# Shaping a minibinder for interleukin-18-binding protein

The target, interleukin-18-binding protein isoform X1 from Spea bombifrons, possibly one domain of it: MPVAQPASSWSGQGRLGNFYLYVLLIAYSCIGPHVEALKDQPKILYPENHTTITVDREKDFKLSCIAESTWPRFNIVYWLADNNFIENAFPDERVREVPETRNNSHSTTARVATSLVFSEIKPADLNTNFTCVIADPSGVDITHVTLKKPCPAEEVAE

The starting binder, 64 residues long: NEEEKEILEFLKELGKIAGDEEEFEKLAKKFKKRLEEEDDEDSPEVKFFAKIDLPEYFEYLKKN

In silico complex, binder last:
Amino acid sequence: MPVAQPASSWSGQGRLGNFYLYVLLIAYSCIGPHVEALKDQPKILYPENHTTITVDREKDFKLSCIAESTWPRFNIVYWLADNNFIENAFPDERVREVPETRNNSHSTTARVATSLVFSEIKPADLNTNFTCVIADPSGVDITHVTLKKPCPAEEVAE
Amino acid sequence: NEEEKEILEFLKELGKIAGDEEEFEKLAKKFKKRLEEEDDEDSPEVKFFAKIDLPEYFEYLKKN
């Protein structure tokens, strides 16, 4: 049995110990998790799921959805009201969905956004579950949003 | 080819979230309109998409 040198700069290197540590590091590198070039699922960045947003104006209120996709071209983002398309839920266009905007500069991911514009807020809107959806070939993400009015003391004034 | 497969995979994903053929077609046409605005009408993707019978493809997706 070879004599181990304690406490020197070699102390962490018992002949078998260093060999096993080195072999384990090599084996871990060879059989550890591989980072593969997989496309991530789409993700809604804003709003957070189940957020309640306070309506800060009765006219021209805007509700925005911002999402991210690793598919720069093959994605869509859109809103629903109680699981209905906005144009079907609001045929009079009191609530309308504005066209998407996209920004994918300097990135393998696209940032896409769409918004609802309310020309007027009505009481029924406070009981509506608005849903933003992002879809791409990798999957789907959704966010549910509800609205509320500000403090009732402001409402009592008239 | 690869881009054609990607379009079909995207339509498959849209088929999963659509509750019926009408919803599927609305989602697919929303994407088609965006492609037409970004690409020339001569682009391979726009041409390939134009060949797809959306009702027939939705029915295929429901079987599989």

The binder's first two helices cover a hydrophobic patch that includes target F74, I76, Y78, F85 and A135. Around it lie the target's basic R73 and R102 and acidic E87, E97 and D136. Every structure here is a prediction, and every statement about binding is inferred from those models without measurement. Each design is compared with its parent, the best sequence so far.

## Design 1: L14Y/K30F

Problem: Binder L14, in helix 1, rests on target I76. K30, in helix 2, lies against target Y78 and forms a salt bridge with E97. What happens when both become aromatic?

Solution: The design ranks far worse, with no reliable binding mode. Tyrosine may crowd I76 and phenylalanine cannot form the salt bridge, but their effects are inseparable here.

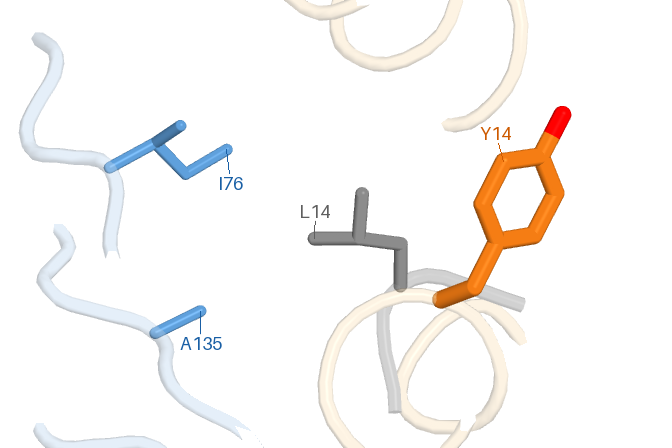
L14Y overlaid on the parent's pose near target I76 and A135, with the old side chain gray, the new one orange and target residues blue. Throughout, dashed lines are the polar contacts of just the one model drawn; only those that persist from model to model count as bonds in the text.

## Design 2: F31D/E45K

Problem: Binder F31, in helix 2, packs against target F74 and I76, while E45, in helix 3, pairs with target R73. How do aspartate and lysine fare in their places?

Solution: The pair is predicted to be strongly deleterious, and the binder's placement becomes uncertain. Burying aspartate and putting lysine near R73 could each be costly.

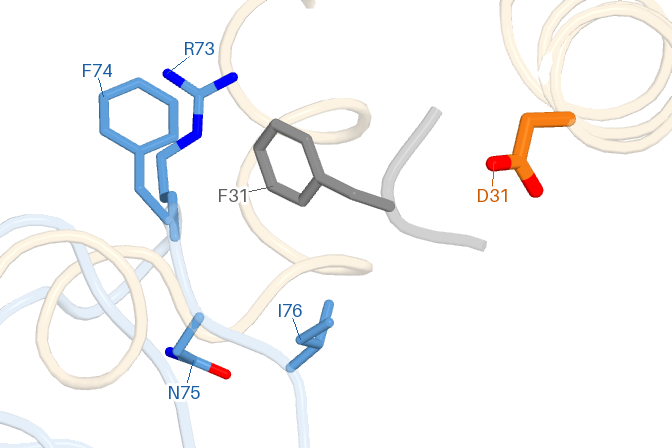
F31D overlaid on the parent's pose beside target F74 and I76.

## Design 3: L14R

Problem: Can arginine replace binder L14 against target I76?

Solution: A much weaker binder is expected, and no dependable complex emerges. This hydrophobic spot probably offers too little room for a longer side chain and little compensation for a buried charge.

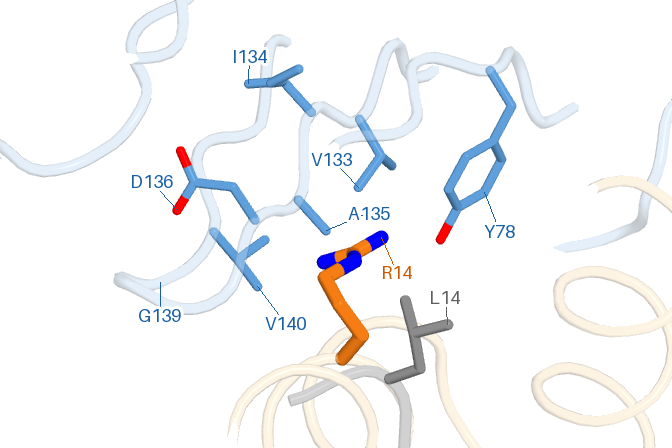
L14R overlaid on the parent's pose near target Y78, A135 and V140.

## Design 4: L14F/L35E

Problem: Binder L14 contacts target I76, and L35, in helix 2, only grazes target R73. What do phenylalanine and glutamate do here?

Solution: They rank far worse, again without a trustworthy pose. Every larger residue tried at 14 has fared badly, suggesting a tight fit, though L35E may share the blame.

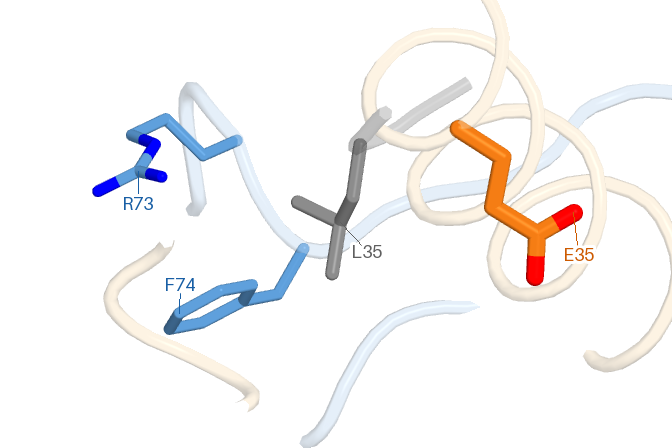
L35E overlaid on the parent's pose near target R73 and F74.

## Design 5: E9L/K26Q

Problem: Binder E9, in helix 1, brushes target P137. K26, in helix 2, lies on target F85, pairs with E87 and hydrogen-bonds to N88. What follows from removing both charges?

Solution: The design is expected to be a stronger binder and becomes the parent. L9 still only brushes P137, while Q26 keeps F85 and hydrogen-bonds to E87 and N88. Binder K30 picks up F85 and a salt bridge to E87, though binder R34 loses its bridge to target E100. Glutamine may leave E87 free for K30, but neither mutation is tested alone.

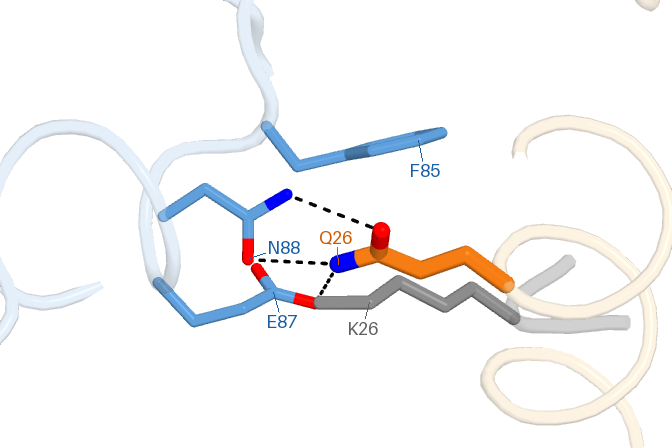
K26Q beside target F85, E87 and N88.

## Design 6: F10M

Problem: Binder F10, in helix 1, nestles among target F74, N75, I76, A135, D136 and P137. How does methionine compare?

Solution: F10M is predicted to be beneficial and is carried forward. M10 keeps all these neighbours except F74, which binder L35 now touches. Binder R34 packs against target N75 and shifts a hydrogen bond from the backbone of R73 to that of P72. The flexible side chain probably fills the space while letting helix 2 settle.

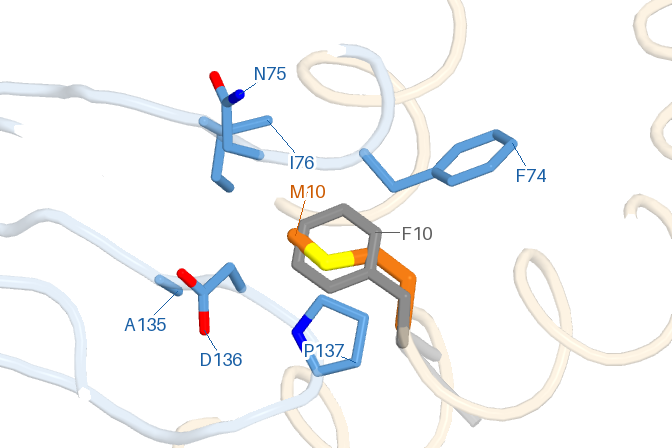
F10M among target F74, I76, A135 and P137, with the old binder overlaid on the new pose.

## Design 7: K30R/R34E

Problem: In helix 2, binder K30 lies on target Y78 and F85 and pairs with E87 and E97. R34 packs against target N75 and I76 and hydrogen-bonds to N75 and the P72 backbone. What if they become arginine and glutamate?

Solution: The design ranks worse. R30 keeps Y78 and the salt bridges but leaves F85. E34 pairs with target R102, which may not repay the lost hydrogen bonds, since glutamate cannot donate them.

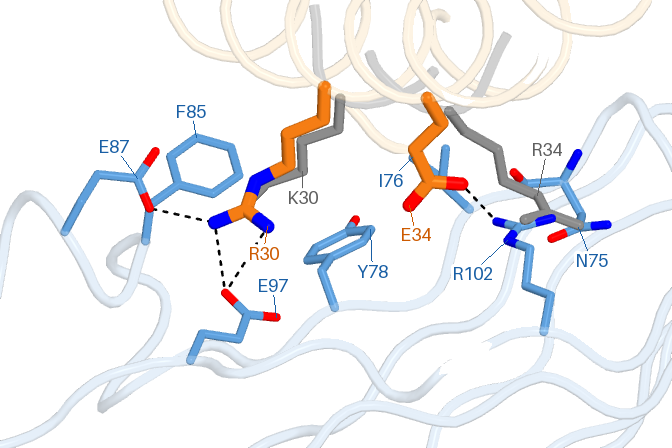
K30R/R34E near target N75, Y78, E87, E97 and R102.

## Design 8: F31N/L35Q

Problem: Binder F31 and L35 both touch target F74, and F31 also meets I76. Can neutral amides do the same work?

Solution: The prediction is a much weaker binder with no convincing placement. Even uncharged polar groups seem poor partners for this hydrophobic surface, although the individual contributions are unknown.

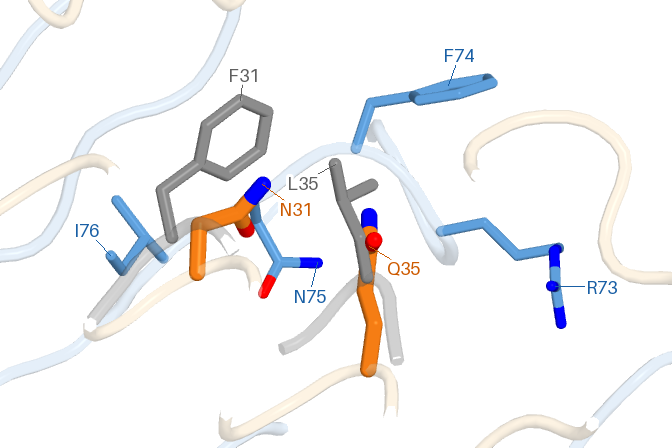
F31N/L35Q near target F74 and I76.

## Design 9: M10Y/Y57L

Problem: Binder M10 sits between target I76 and the A135 to P137 stretch, while Y57, in helix 4, has no lasting target contact. What do tyrosine at 10 and leucine at 57 bring?

Solution: Together they are predicted to be strongly deleterious, leaving the pose unresolved. Phenylalanine was accommodated at 10, so the added hydroxyl may fit badly, or Y57L may disturb the binder's fold.

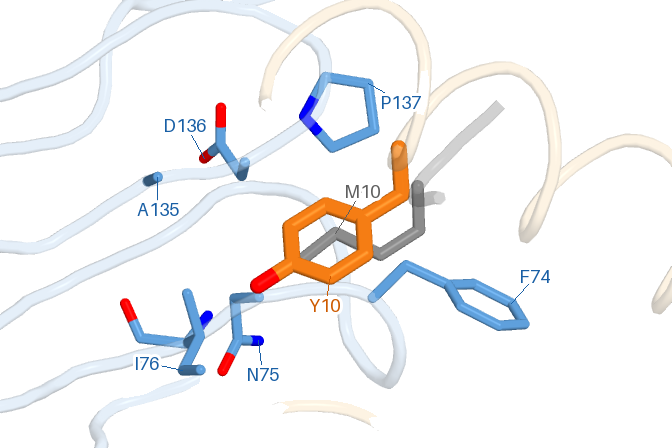
M10Y among target I76, A135, D136 and P137.

## Design 10: E13K

Problem: Binder E13, in helix 1, lies against target D136, G139 and V140. Does reversing its charge matter?

Solution: The mutation is predicted to be roughly neutral, and the parent stays. K13 touches D136 and P137 without forming a salt bridge. A long side chain of either charge seems acceptable.

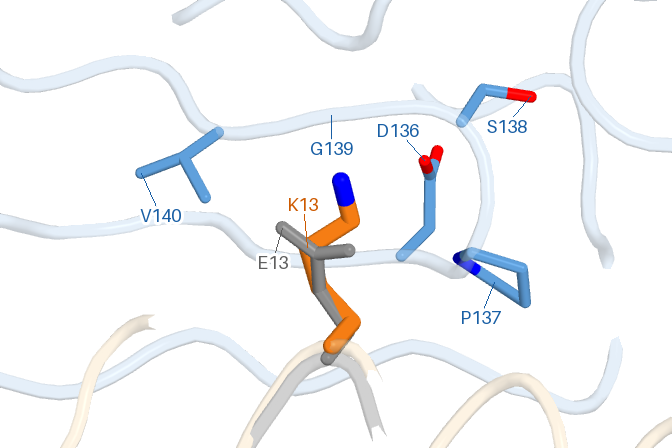
E13K beside target D136, P137, G139 and V140.

## Design 11: E23L

Problem: Binder E23, in helix 2, leans on target F85. How does leucine compare against that ring?

Solution: E23L ranks worse. L23 still meets F85 but adds no new partner, and binder Q26 loses its hydrogen bond to target E87. That loss may contribute, though the contacts do not explain why it happens.

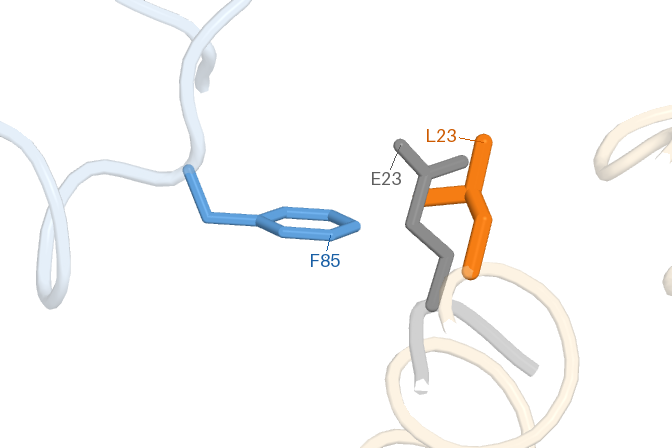
E23L beside target F85.

## Design 12: K5R/E13D

Problem: In helix 1, binder K5 has no consistent target contact, while E13 reaches target D136, G139 and V140. What do two conservative mutations do?

Solution: The design is expected to be a much weaker binder. R5 reaches target I31 and V35. D13 touches P137 and hydrogen-bonds to the G139 backbone, but sits near the target's acidic E36 and D136. The shorter side chain may hold its charge where it is repelled, though K5R could also contribute.

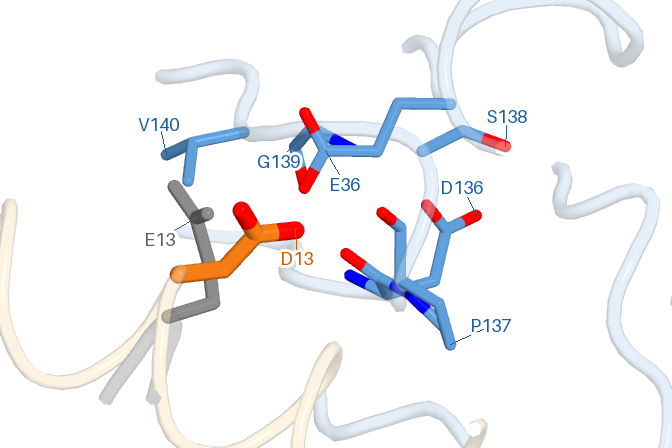
E13D near target E36, D136, P137 and G139.

## Design 13: F31D

Problem: Binder F31 lies on target F74 and I76. What does aspartate do here with E45 left unchanged?

Solution: F31D ranks far worse, and the model finds no credible pose. This mutation suffices on its own, probably because it replaces hydrophobic packing with a buried charge.

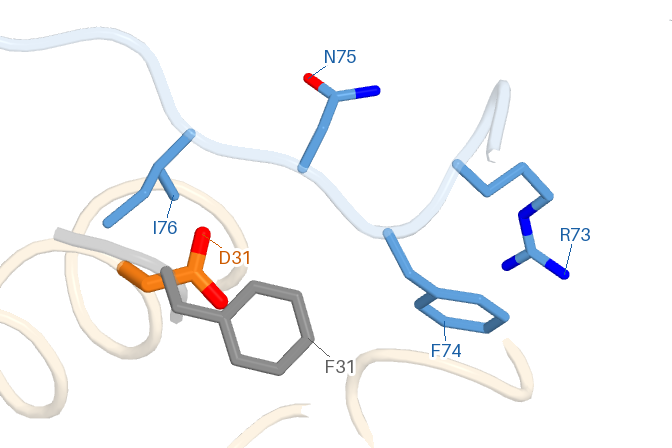
F31D overlaid on the parent's pose near target F74, N75 and I76.

## Design 14: M10T

Problem: Binder M10 spans target N75, I76, A135, D136 and P137. How does the smaller threonine fare?

Solution: It is predicted to be deleterious. T10 hydrogen-bonds to the F74 backbone, but of its old neighbours keeps only D136. Binder E3 loses a salt bridge to target R73, and binder E13 leaves D136 and V140. Threonine probably underfills the space, despite some new packing nearby.

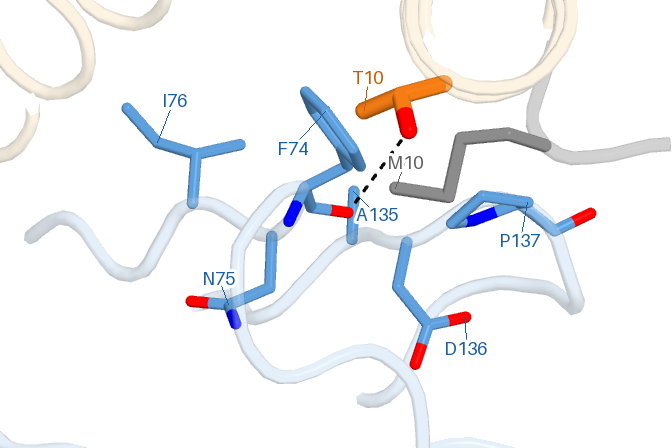
M10T near target F74, I76 and D136.

## Design 15: E3Q/L27Y

Problem: Binder E3, in helix 1, pairs with target R73, and L27, in helix 2, packs against target Y78 and F85. What happens with glutamine and tyrosine?

Solution: The design ranks far worse. Q3 touches F74 without the salt bridge, and Y27 keeps Y78 and F85. However, the binder shifts and loses contacts, including the hydrogen bond from Q26 to target E87. The larger ring or the missing charge could be responsible.

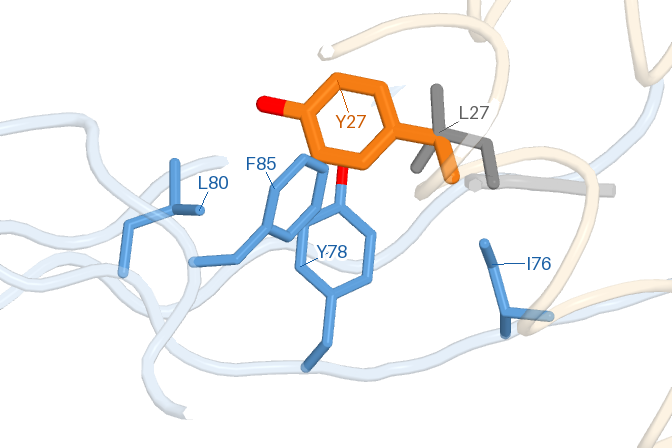
L27Y beside target Y78 and F85.

## Design 16: E6K/D39F

Problem: Binder E6, in helix 1, rests on target W71 and F74. D39, in the loop after helix 2, pairs with target R73. What do lysine and phenylalanine change?

Solution: The design is expected to be a stronger binder and is kept. K6 retains W71 and F74, while F39 packs against R73 and F74. Binder E3, L9 and E38 gain contacts with target F74, P33 and R73, respectively. The added packing may outweigh the lost salt bridges from D39 and E45 to R73, but neither mutation can be credited alone.

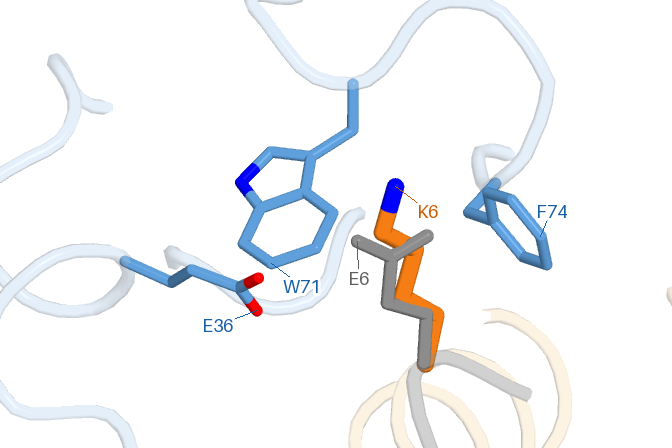
E6K near target E36, W71 and F74.

## What this target wants

Design 16 is the best overall, carrying E6K/E9L/F10M/K26Q/D39F. It ranks far better than the start and has a confidently predicted interface.

Final sequence: NEEEKKILLMLKELGKIAGDEEEFEQLAKKFKKRLEEEFDEDSPEVKFFAKIDLPEYFEYLKKN

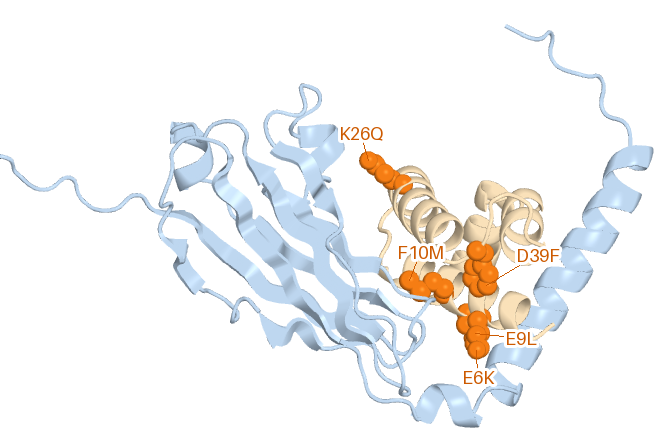
The final complex, with the target pale blue, the binder pale orange and the mutated side chains as orange spheres.

The predictions favor a closely fitted hydrophobic center. Binder M10, L14 and F31 gather around target I76, while I7, F31, L35 and F39 cover target F74, and L27 meets Y78 and F85. At 10, flexible methionine does better than phenylalanine or threonine. Leucine remains the choice at 14, and phenylalanine at 31.

Around this center, the models favor polar side chains with matching partners: binder Q26 with target E87 and N88, K30 with E87 and E97, R34 with N75 and the nearby backbone, and E3 with R73. Glutamate is preferred to leucine at 23, and position 13 accepts glutamate or lysine. K6, L9, Q26 and F39 are supported only in the pairs tested.

The predictions argue most clearly against arginine at 14, aspartate at 31 and threonine at 10. Paired mutations also suggest avoiding aromatic rings at 14 and 27, aspartate at 13 and glutamate at 34.